User: This site on the target is chemically mixed. Its helices offer greasy patches and a tyrosine, but lysines, arginines, histidines and acidic residues sit right beside them. A binder has to cover the nonpolar surface without leaving those charges badly matched. The target is the bacterial Ribosomal RNA small subunit methyltransferase H, and the binder is a 72-residue minibinder.
Target sequence: MNTYHIPVMLKETLQFLQVKPKAWYIDANLGGGGHTEGIIKARSKVLGIDLDPEAIREVAKNHHLEVKLINDHLQAISADLILYQSNFAHMGEVVKKLQLDKILGVLFDLGVSSHQLEKPQRGFSFNLEAPLDMRMDPQHMTVTAADLINALHENELTQLIQKYGEERYAKRIAKKIVEERKKQRIATTNHLAQIITSVRPKSKADRTHPATRTFQALRIAVNDELHSLKEALPQVLEVLSPGGRLVVISFHSLEDRIVKNFFKDENKKGSIKIITQKPLIPSEEEVKTNPRSRSGKLRVAEKL
Starting binder: RLSEEEEERIEEQFRRLFEFFRDMFIDQYIDDYDDGDGPSDDDLEEFEKELEEFDERFLEFYKRVIEYLNER

Co-folded model of the target and the binder:
């Protein structure tokens, strides 16, 4: 087992996917490949999709696959594991291009990978001084978090931070950002985190750093994450075989709401059966050993 | 410095961001009148004006961002 990449809720994920030998499963947000490794150990086949080329390279290395650059995007192909650099919003196109059929499960492990958090130059973490970037695919994306912070007007920043970050101090934070960027362009994660902390200090009741919600908002905006999820979910029903399982692990309420509403609407149409009436959460023991799991919510549906 | 293809991708991305802002504005308007008599004619006129302002704000925002990106 790769201890570097501890997958969130691995047991529950494998159980609810109903992993069967020789069947195809999609790991739509590959990350470190922990769920994919669990599926492969059950002698199943995986299509791993990730927008981040570093995820593709790392998992390919761990599985001794040759990475090829095709049309500026990475692929690694073997009989039982295909790694494909793409936005999961293009899942249907990828499946069609690869001519895969009889897909019995699709997994979305949403959120940032350990790799993205541990590479400070990517700008997803504020523990070390780093460029304020947050692009999941820097080679093909132009707009960074720094661009957003310095270009958006105060009311636009307020709406972004409030709605994407669910941050009650959004107006105060946005006002301070605009004030500070007039003095000096805000270009690093530490600089932004200091600005946020100056008007939203951590209290004894807070469980997260004062900047966490604002960084979430920027990440969602930079990577168009909510739109990508909304576009991907209907495509799952196109690629899944009847009886196949969709498993989604979300890490904030905006993701969870999209998934919950999609399940409700499709269940009403009769296209799916909701397996989990309430989302599953990680055990206290898992949260202790894998802090990334803390906000995880697992929802399962079955294509009819 | 930006290619035409890059500008198109950026426009699509920011149009979706502004559509999110507009949708939140619409949702709040609906919630404000959901419990009662509905909007007056003056309320509807103000709502329509503010919707038109979203379109203008997107164009100004997009131009501003493109100029910023070309200068960085």
């Amino acid at each position: 087992m790769n201890t570097y990449h501890i997958p969130v809720m691995l047991k529950e994920t494998l159980q609810f996917l109903q992993v069967k030998p020789k069947a195809w499963y999609i790991d739509a947000n590959l990350g470190g490949g922990g769920h994919t490794e669990g599926i492969i150990k059950a002698r199943s086949k995986v299509l791993g999709i990730d927008l981040d080329p570093e995820a593709i390279r790392e998992v390919a290395k761990n599985h001794h696959l040759e990475v090829k650059l095709i049309n500026d995007h990475l692929q690694a192909i073997s009989a039982d594991l295909i790694l494909y650099q793409s936005n999961f919003a293009h899942m249907g196109e990828v499946v069609k291009k690869l001519q895969l059929d009889k897909i019995l499960g699709v997994l979305f492990d949403l959120g940032v990978s350990s790799h993205q958090l541990e590479k400070p130059q990517r700008g997803f973490s504020f523990n070390l001084e780093a460029p304020l970037d947050m692009r999941m695919d820097p080679q093909h994306m132009t707009v960074t978090a720094a661009d957003l912070i310095n270009a958006l007007h105060e009311n636009e920043l307020t709406q972004l931070i409030q709605k994407y970050g669910e941050e009650r101090y959004a107006k105060r934070i946005a006002k301070k950002i605009v004030e500070e960027r007039k003095k000096q362009r805000i270009a690093t994660t530490n600089h932004l985190a200091q600005i946020i902390t100056s008007v939203r200090p951590k209290s004894k009741a807070d469980r997260t750093h004062p900047a966490t919600r604002t960084f979430q908002a920027l990440r969602i905006a930079v990577n168009d994450e909510l739109h990508s999820l909304k576009e991907a979910l209907p495509q799952v029903l196109e690629v899944l075989s009847p009886g196949g399982r969709l498993v989604v692990i979300s890490f904030h309420s905006l993701e969870d709401r999209i998934v919950k509403n999609f399940f409700k609407d499709e269940n009403k149409k009769g296209s799916i059966k909701i397996i989990t009436q309430k989302p599953l959460i990680p055990s206290e023991e898992e949260v202790k050993t894998n802090p990334r799991s803390r906000s995880g919510k697992l929802r399962v549906a079955e294509k009819l | 410095r930006l290619s035409e293809e890059e500008e198109e991708r950026i426009e699509e991305q920011f149009r979706r961001l502004f559509e999110f802002f507009r949708d939140m504005f619409i949702d709040q308007y609906i919630d404000d009148y959901d419990d009662g008599d509905g909007p007056s004619d003056d309320d509807l006129e103000e709502f329509e004006k503010e919707l038109e302002e979203f379109d203008e704000r997107f164009l100004e925002f997009y131009k501003r961002v493109i100029e910023y990106l070309n200068e960085r």
What should I know before I ask about changes?

Advisor: Every structure and every outcome we discuss is computed; none has been measured, so whether any of these designs really binds is unknown. The starting binder is the first reference. A variant replaces it only if it is predicted to be better.

User: Start in the middle of binder helix 1, where L17 packs against target Y164. What does L17->I do?

Advisor: The predicted effect is positive, so I17 enters the reference. Leucine touches Y164 alone, while isoleucine touches both Y164 and A221 of the target. The likely reason is that the branched side chain, equally greasy, spreads over a little more nonpolar surface.

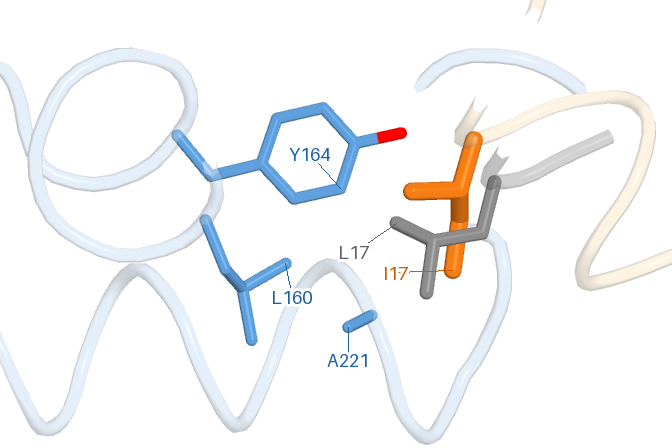
L17->I on the binder, with the old side chain in gray, the new one in orange, and target residues L160, Y164 and A221 in blue. Only one of the repeated predictions is pictured each time, with dashes for its possible hydrogen bonds; the text counts only contacts that most of the models share.

User: Now two substitutions together: F25->A in helix 1, where the phenylalanine has no steady target contact, and F61->M in helix 2, where it packs on target L152 and E156.

Advisor: This variant comes out ahead in the prediction, and both changes are carried forward. M61 keeps the contacts with L152 and E156, and A25 only grazes K163. Methionine is flexible and still nonpolar, so it plausibly suits this spot, but the pair was not separated and neither change can claim the gain.

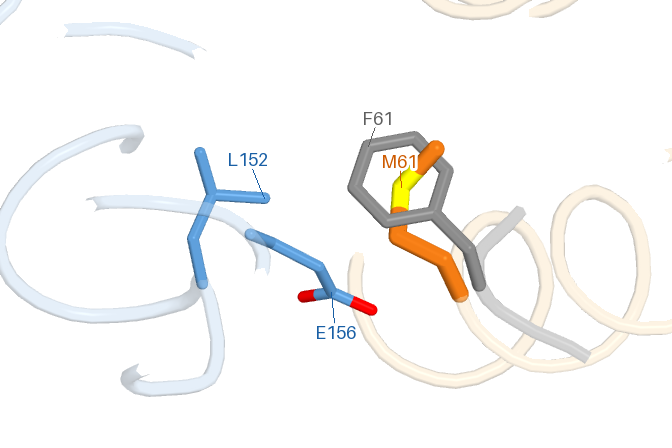
F61->M on the binder, beside target residues L152 and E156.

User: F21 lies in helix 1 against target Q159, L160 and K163. What if it gains a hydroxyl, F21->Y?

Advisor: It is disfavored by the calculation, and F21 stays. Y21 still packs on Q159 and K163, adds Y164, and hydrogen-bonds to the backbone of L160. On paper that looks like a gain, so the contacts don't explain the result. One possibility is that the added polar group costs more here than its hydrogen bond returns.

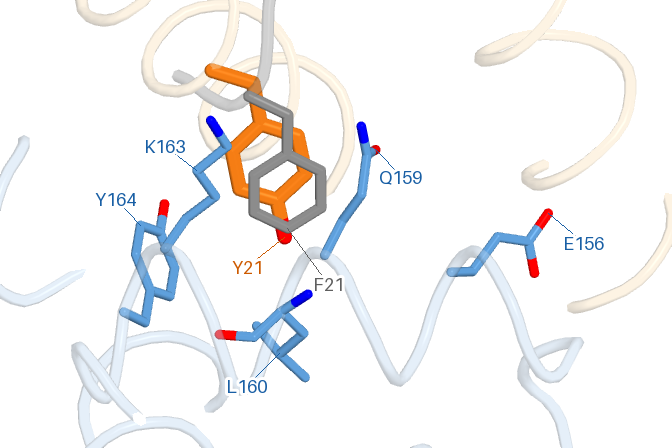
F21->Y on the binder, beside target residues E156, Q159, L160, K163 and Y164.

User: At the binder's far end, R72 forms a salt bridge with target D147 and hydrogen-bonds to the backbone of T142. What about R72->Q?

Advisor: Predicted affinity falls, and the reference keeps R72. Glutamine loses both interactions and makes only a faint contact with target R185. The simplest inference is charge: a neutral side chain cannot replace arginine's salt bridge to an aspartate.

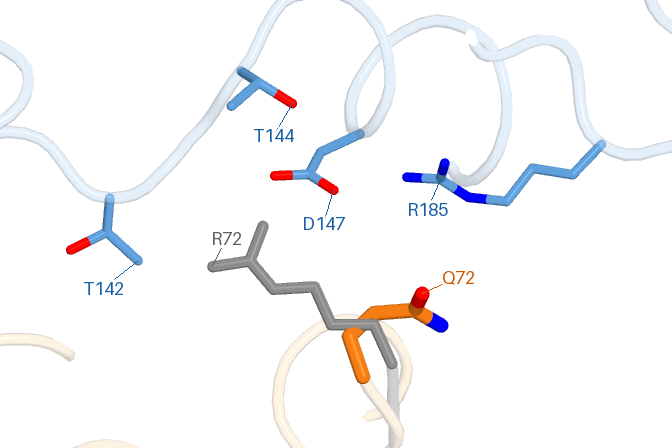
R72->Q on the binder, beside target residues T142, T144, D147 and R185.

User: Then keep a positive charge there with R72->K, and pair it with R16->T in helix 1. R16 forms a salt bridge with target D224 and packs on H227.

Advisor: This variant is far inferior by the score, and the reference is unchanged. T16 still touches H227 but has only a hydrogen bond to D224. K72 keeps the salt bridge to D147, loses the T142 hydrogen bond, and sits close to the like-charged R185. F14 also loses its packing on V143. Losing charge and bulk at 16 may matter, but the two substitutions can't be told apart.

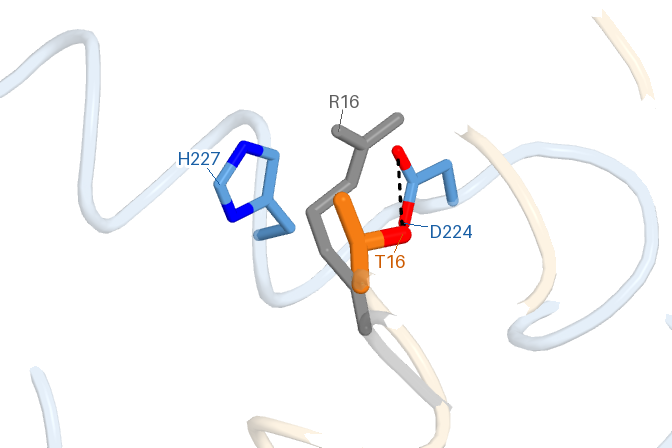
R16->T on the binder, beside target residues D224 and H227.

User: Near the start of helix 1, R9 lightly touches target H140 and T142. How does R9->Q fare?

Advisor: Predicted affinity is essentially unchanged, so R9 remains. Q9 gains a hydrogen bond to the backbone of H140, yet the score hardly responds. Perhaps a single polar contact adds little here.

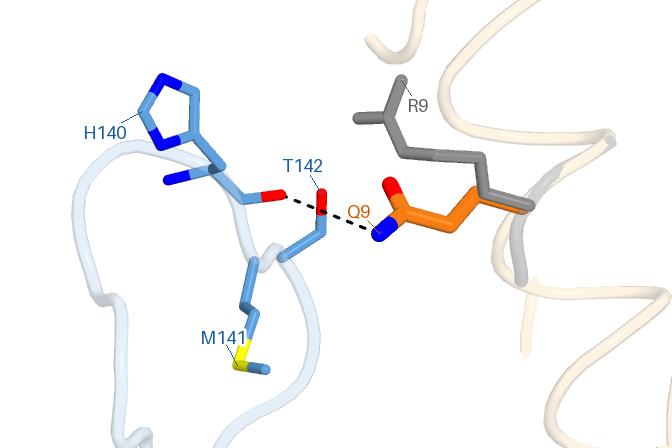
R9->Q on the binder, beside target residues H140, M141 and T142.

User: What about E6->P together with R16->W? E6 barely reaches target T142, while R16 still holds D224 and H227.

Advisor: The predicted effect is strongly negative, and neither change is kept. The model gives no trustworthy placement for either new side chain, so there are no new contacts to interpret. Proline is known to disrupt helices, and E6 sits in one, which makes it a reasonable suspect. Tryptophan at 16 could also contribute; this variant doesn't isolate either.

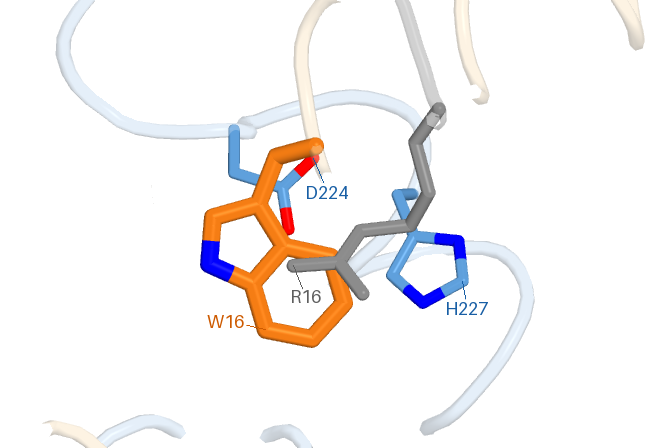
R16->W on the binder, beside target residues D224 and H227.

User: Next, I10->E and I17->Y, both in helix 1. I10 packs on target T142 and V143; I17 covers Y164 and A221.

Advisor: The pair falls far behind in the prediction, and both isoleucines stay. Again the binding arrangement is too uncertain to read contacts from. Placing a charged glutamate where a greasy side chain met V143 is a likely problem, and tyrosine may be too large for the spot at 17, but their shares are unknown.

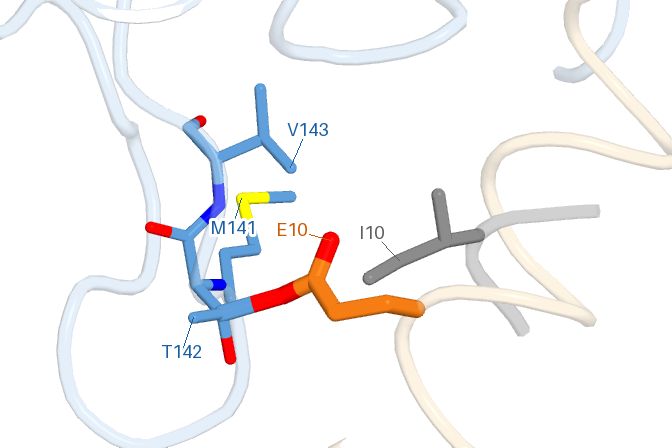
I10->E on the binder, beside target residues T142, V143 and M141.

User: Try the opposite extreme at position 17: I17->G, with nearly no side chain.

Advisor: It is inferior by the score, and I17 is retained. Glycine only brushes Y164, and the whole binder shifts. M24 picks up L254 and R257 and F20 reaches I258, but I10 loses T142, F14 loses V143, and F20 loses Y164. The inference is that removing the nonpolar side chain gives up an anchor the new contacts don't replace.

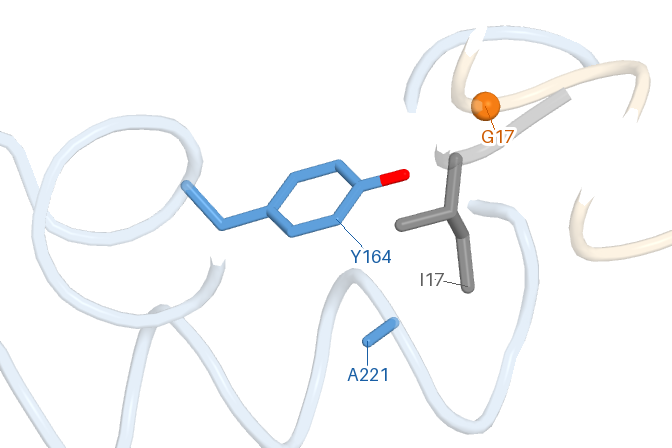
I17->G on the binder, beside target residues Y164 and A221.

User: Now F21->N in helix 1 with R64->L in helix 2. R64 pairs with target E156 and also hydrogen-bonds to and packs on H153.

Advisor: Predicted affinity falls sharply, and the reference stands. N21 keeps K163 and touches Y164, but loses Q159 and L160. L64 still packs on H153, without the salt bridge or hydrogen bond. Lost greasy surface at 21 and lost charge at 64 are both plausible causes, and the variant doesn't separate them.

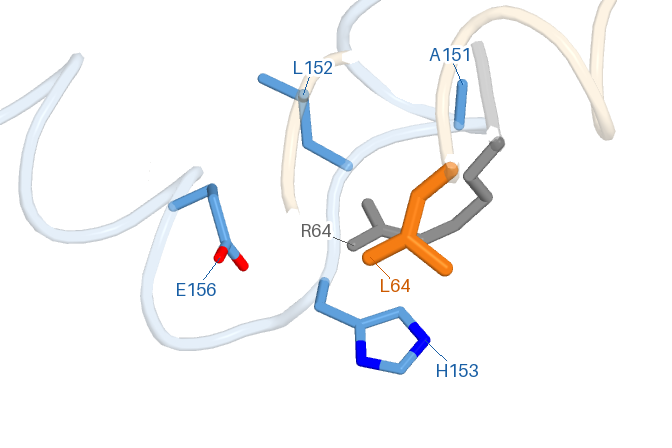
R64->L on the binder, beside target residues A151, L152, H153 and E156.

User: Three at once: R16->Y, F20->D and R57->M. R16 holds D224 and H227, F20 packs on target K163, Y164 and L226, and R57 in helix 2 has no steady contact.

Advisor: The trio is favored by the calculation and becomes the new reference. Y16 packs on D224 and H227 without the salt bridge. D20 pairs with K230 and hydrogen-bonds to Y164, while M57 now packs on E156 and N155's neighbor Q159. Binder D23 also pairs with K230. F14 loses V143, and R72 loses its T142 hydrogen bond. An acid facing a lysine is a sensible match, but the gain belongs to the three together.

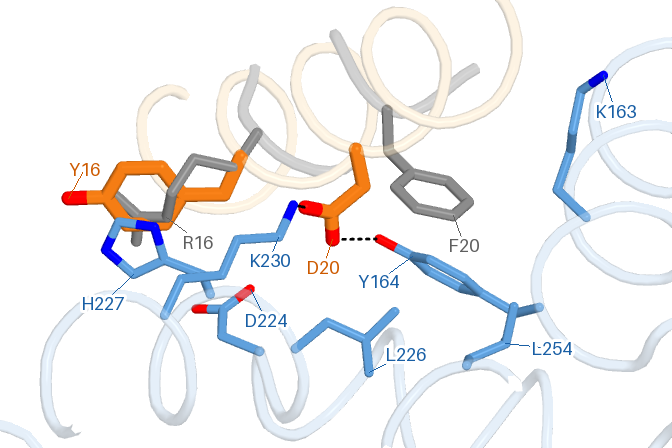
R16->Y and F20->D on the binder, beside target residues K163, Y164, D224, L226, H227, K230 and L254.

User: With that reference, what do R9->Q, Q13->S and I30->R do together? Q13 hydrogen-bonds to the backbone of target A221 and V222; R9 and I30 have no steady contact.

Advisor: The score barely moves, so the reference is not replaced. Q9 hydrogen-bonds to T142 and the backbone of H140. S13 trades its backbone partners for a hydrogen bond to D224, and R30 still touches nothing steadily. One polar contact replacing another may explain why little changes.

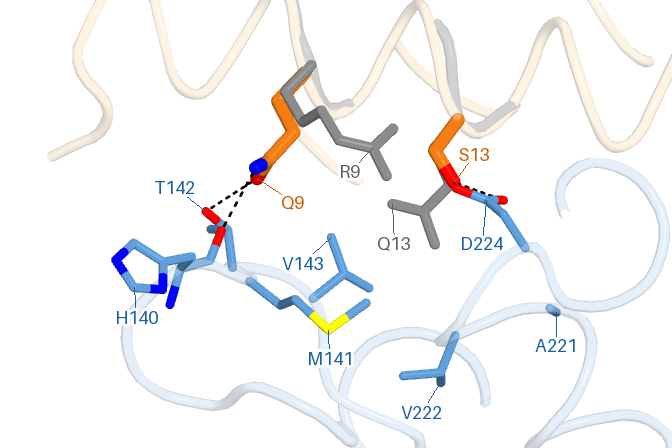
R9->Q and Q13->S on the binder, beside target residues H140, M141, T142, V143, A221, V222 and D224.

User: And R9->Q with I30->R, leaving Q13 alone?

Advisor: This too is level with the reference in the prediction, which stays put. Q9 again hydrogen-bonds to T142 and to the backbone of H140, R30 stays free of the target, and D27 loses a salt bridge with R257. Since the result matches the previous variant, Q13->S appears close to neutral in that setting.

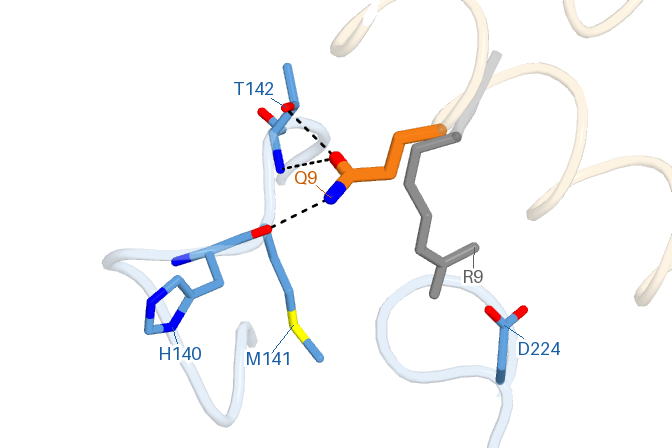
R9->Q on the binder, beside target residues H140, M141, T142 and D224.

User: What about E6->R with D31->L? E6 grazes T142, and D31, late in helix 1, pairs with target R257.

Advisor: No clear difference is predicted, and the reference holds. R6 hydrogen-bonds to T142, but L31 gives up the salt bridge to R257, and D27 loses its own as well. The gain and losses may offset, or these edge contacts may simply carry little weight.

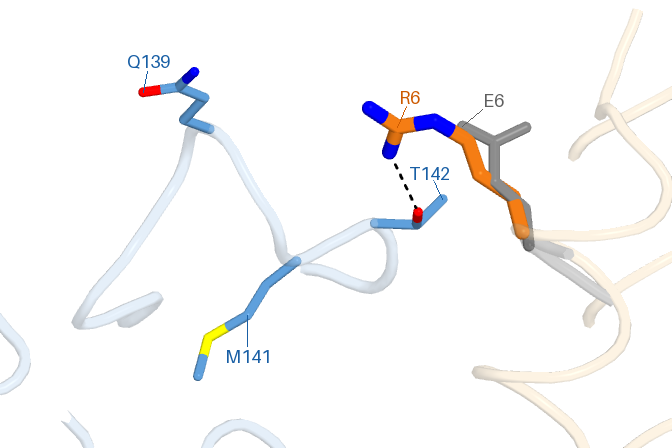
E6->R on the binder, beside target residues Q139, M141 and T142.

User: Consider E6->Q, Q13->S and V65->M together. V65, in helix 2, only skims target V143, A151 and L152.

Advisor: The variant is superior by the score, and all three substitutions enter the reference. M65 packs on V143, D147, L148 and A151. S13 hydrogen-bonds to D224 in place of the A221 and V222 backbone, and Q6 still just grazes T142. The longer nonpolar side chain at 65 is the likeliest contributor, since Q13->S looked near neutral earlier, but it was not tested alone.

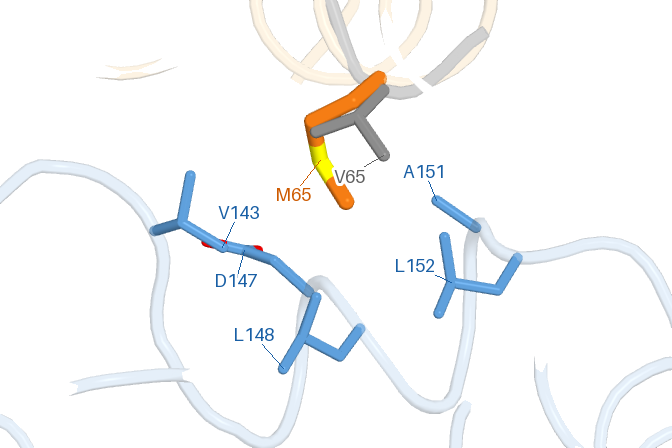
V65->M on the binder, beside target residues V143, D147, L148, A151 and L152.

User: Now Y16->E, M61->T and L69->V. Y16 packs on D224 and H227, M61 on L152 and E156, and L69 on D147.

Advisor: This one is heavily disfavored by the calculation, and none of it is kept. No reliable placement emerges for the new side chains. E16 would bring negative charge toward D224, and the other two shrink nonpolar side chains, so each is a plausible liability. Their separate effects are unknown.

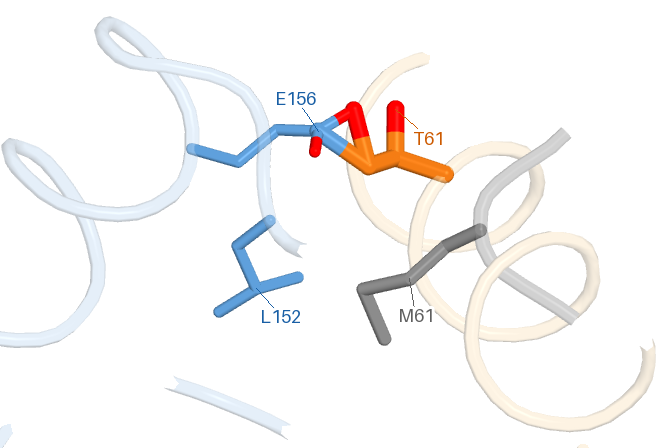
M61->T on the binder, beside target residues L152 and E156.

User: Which design stands best overall, and what does this target want from a binder?

Advisor: The best is the reference that gained E6->Q, Q13->S and V65->M, and it is predicted to be far better than the starting binder.
Best design: RLSEEQEERIEESFRYIFEDFRDMAIDQYIDDYDDGDGPSDDDLEEFEKELEEFDEMFLEMYKRMIEYLNER

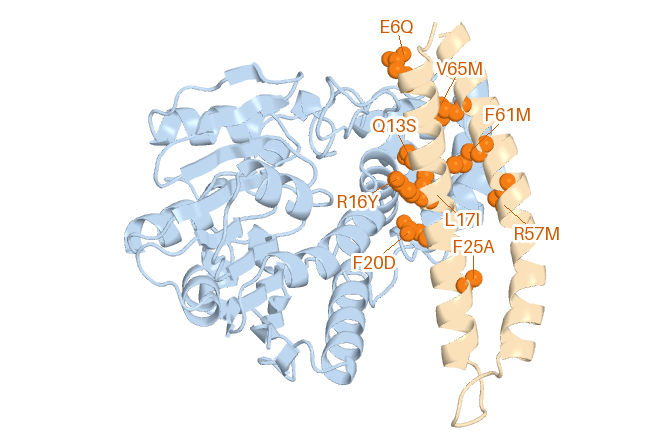
The whole complex, with the target in pale blue, the binder in pale orange, and side chains that differ from the start as orange spheres.

User: And the lessons?

Advisor: The predictions favor a nonpolar core along helix 1. I10 covers T142 and V143, I17 covers Y164 and A221, and F21 covers Q159, L160, K163 and Y164. At 17, isoleucine beats leucine and glycine; at 21, phenylalanine beats tyrosine. In helix 2, methionines at 57, 61 and 65 lie along the target helix from V143 to E156, though each arrived alongside other changes.

Charge should be matched around that core. D20 and D23 face K230, R64 faces E156, and R72 faces D147, where neutral glutamine is predicted to be worse. At 16, tyrosine against D224 and H227 belongs to a favored trio, while threonine, tryptophan and glutamate all appear in strongly disfavored combinations.

The predictions advise against an acid at 10 or 16, proline within helix 1, and trimming the nonpolar contacts, with the caution that most of these were tested in groups. Positions 6, 9, 13 and 30 look more forgiving: several polar swaps there leave the predicted affinity about level.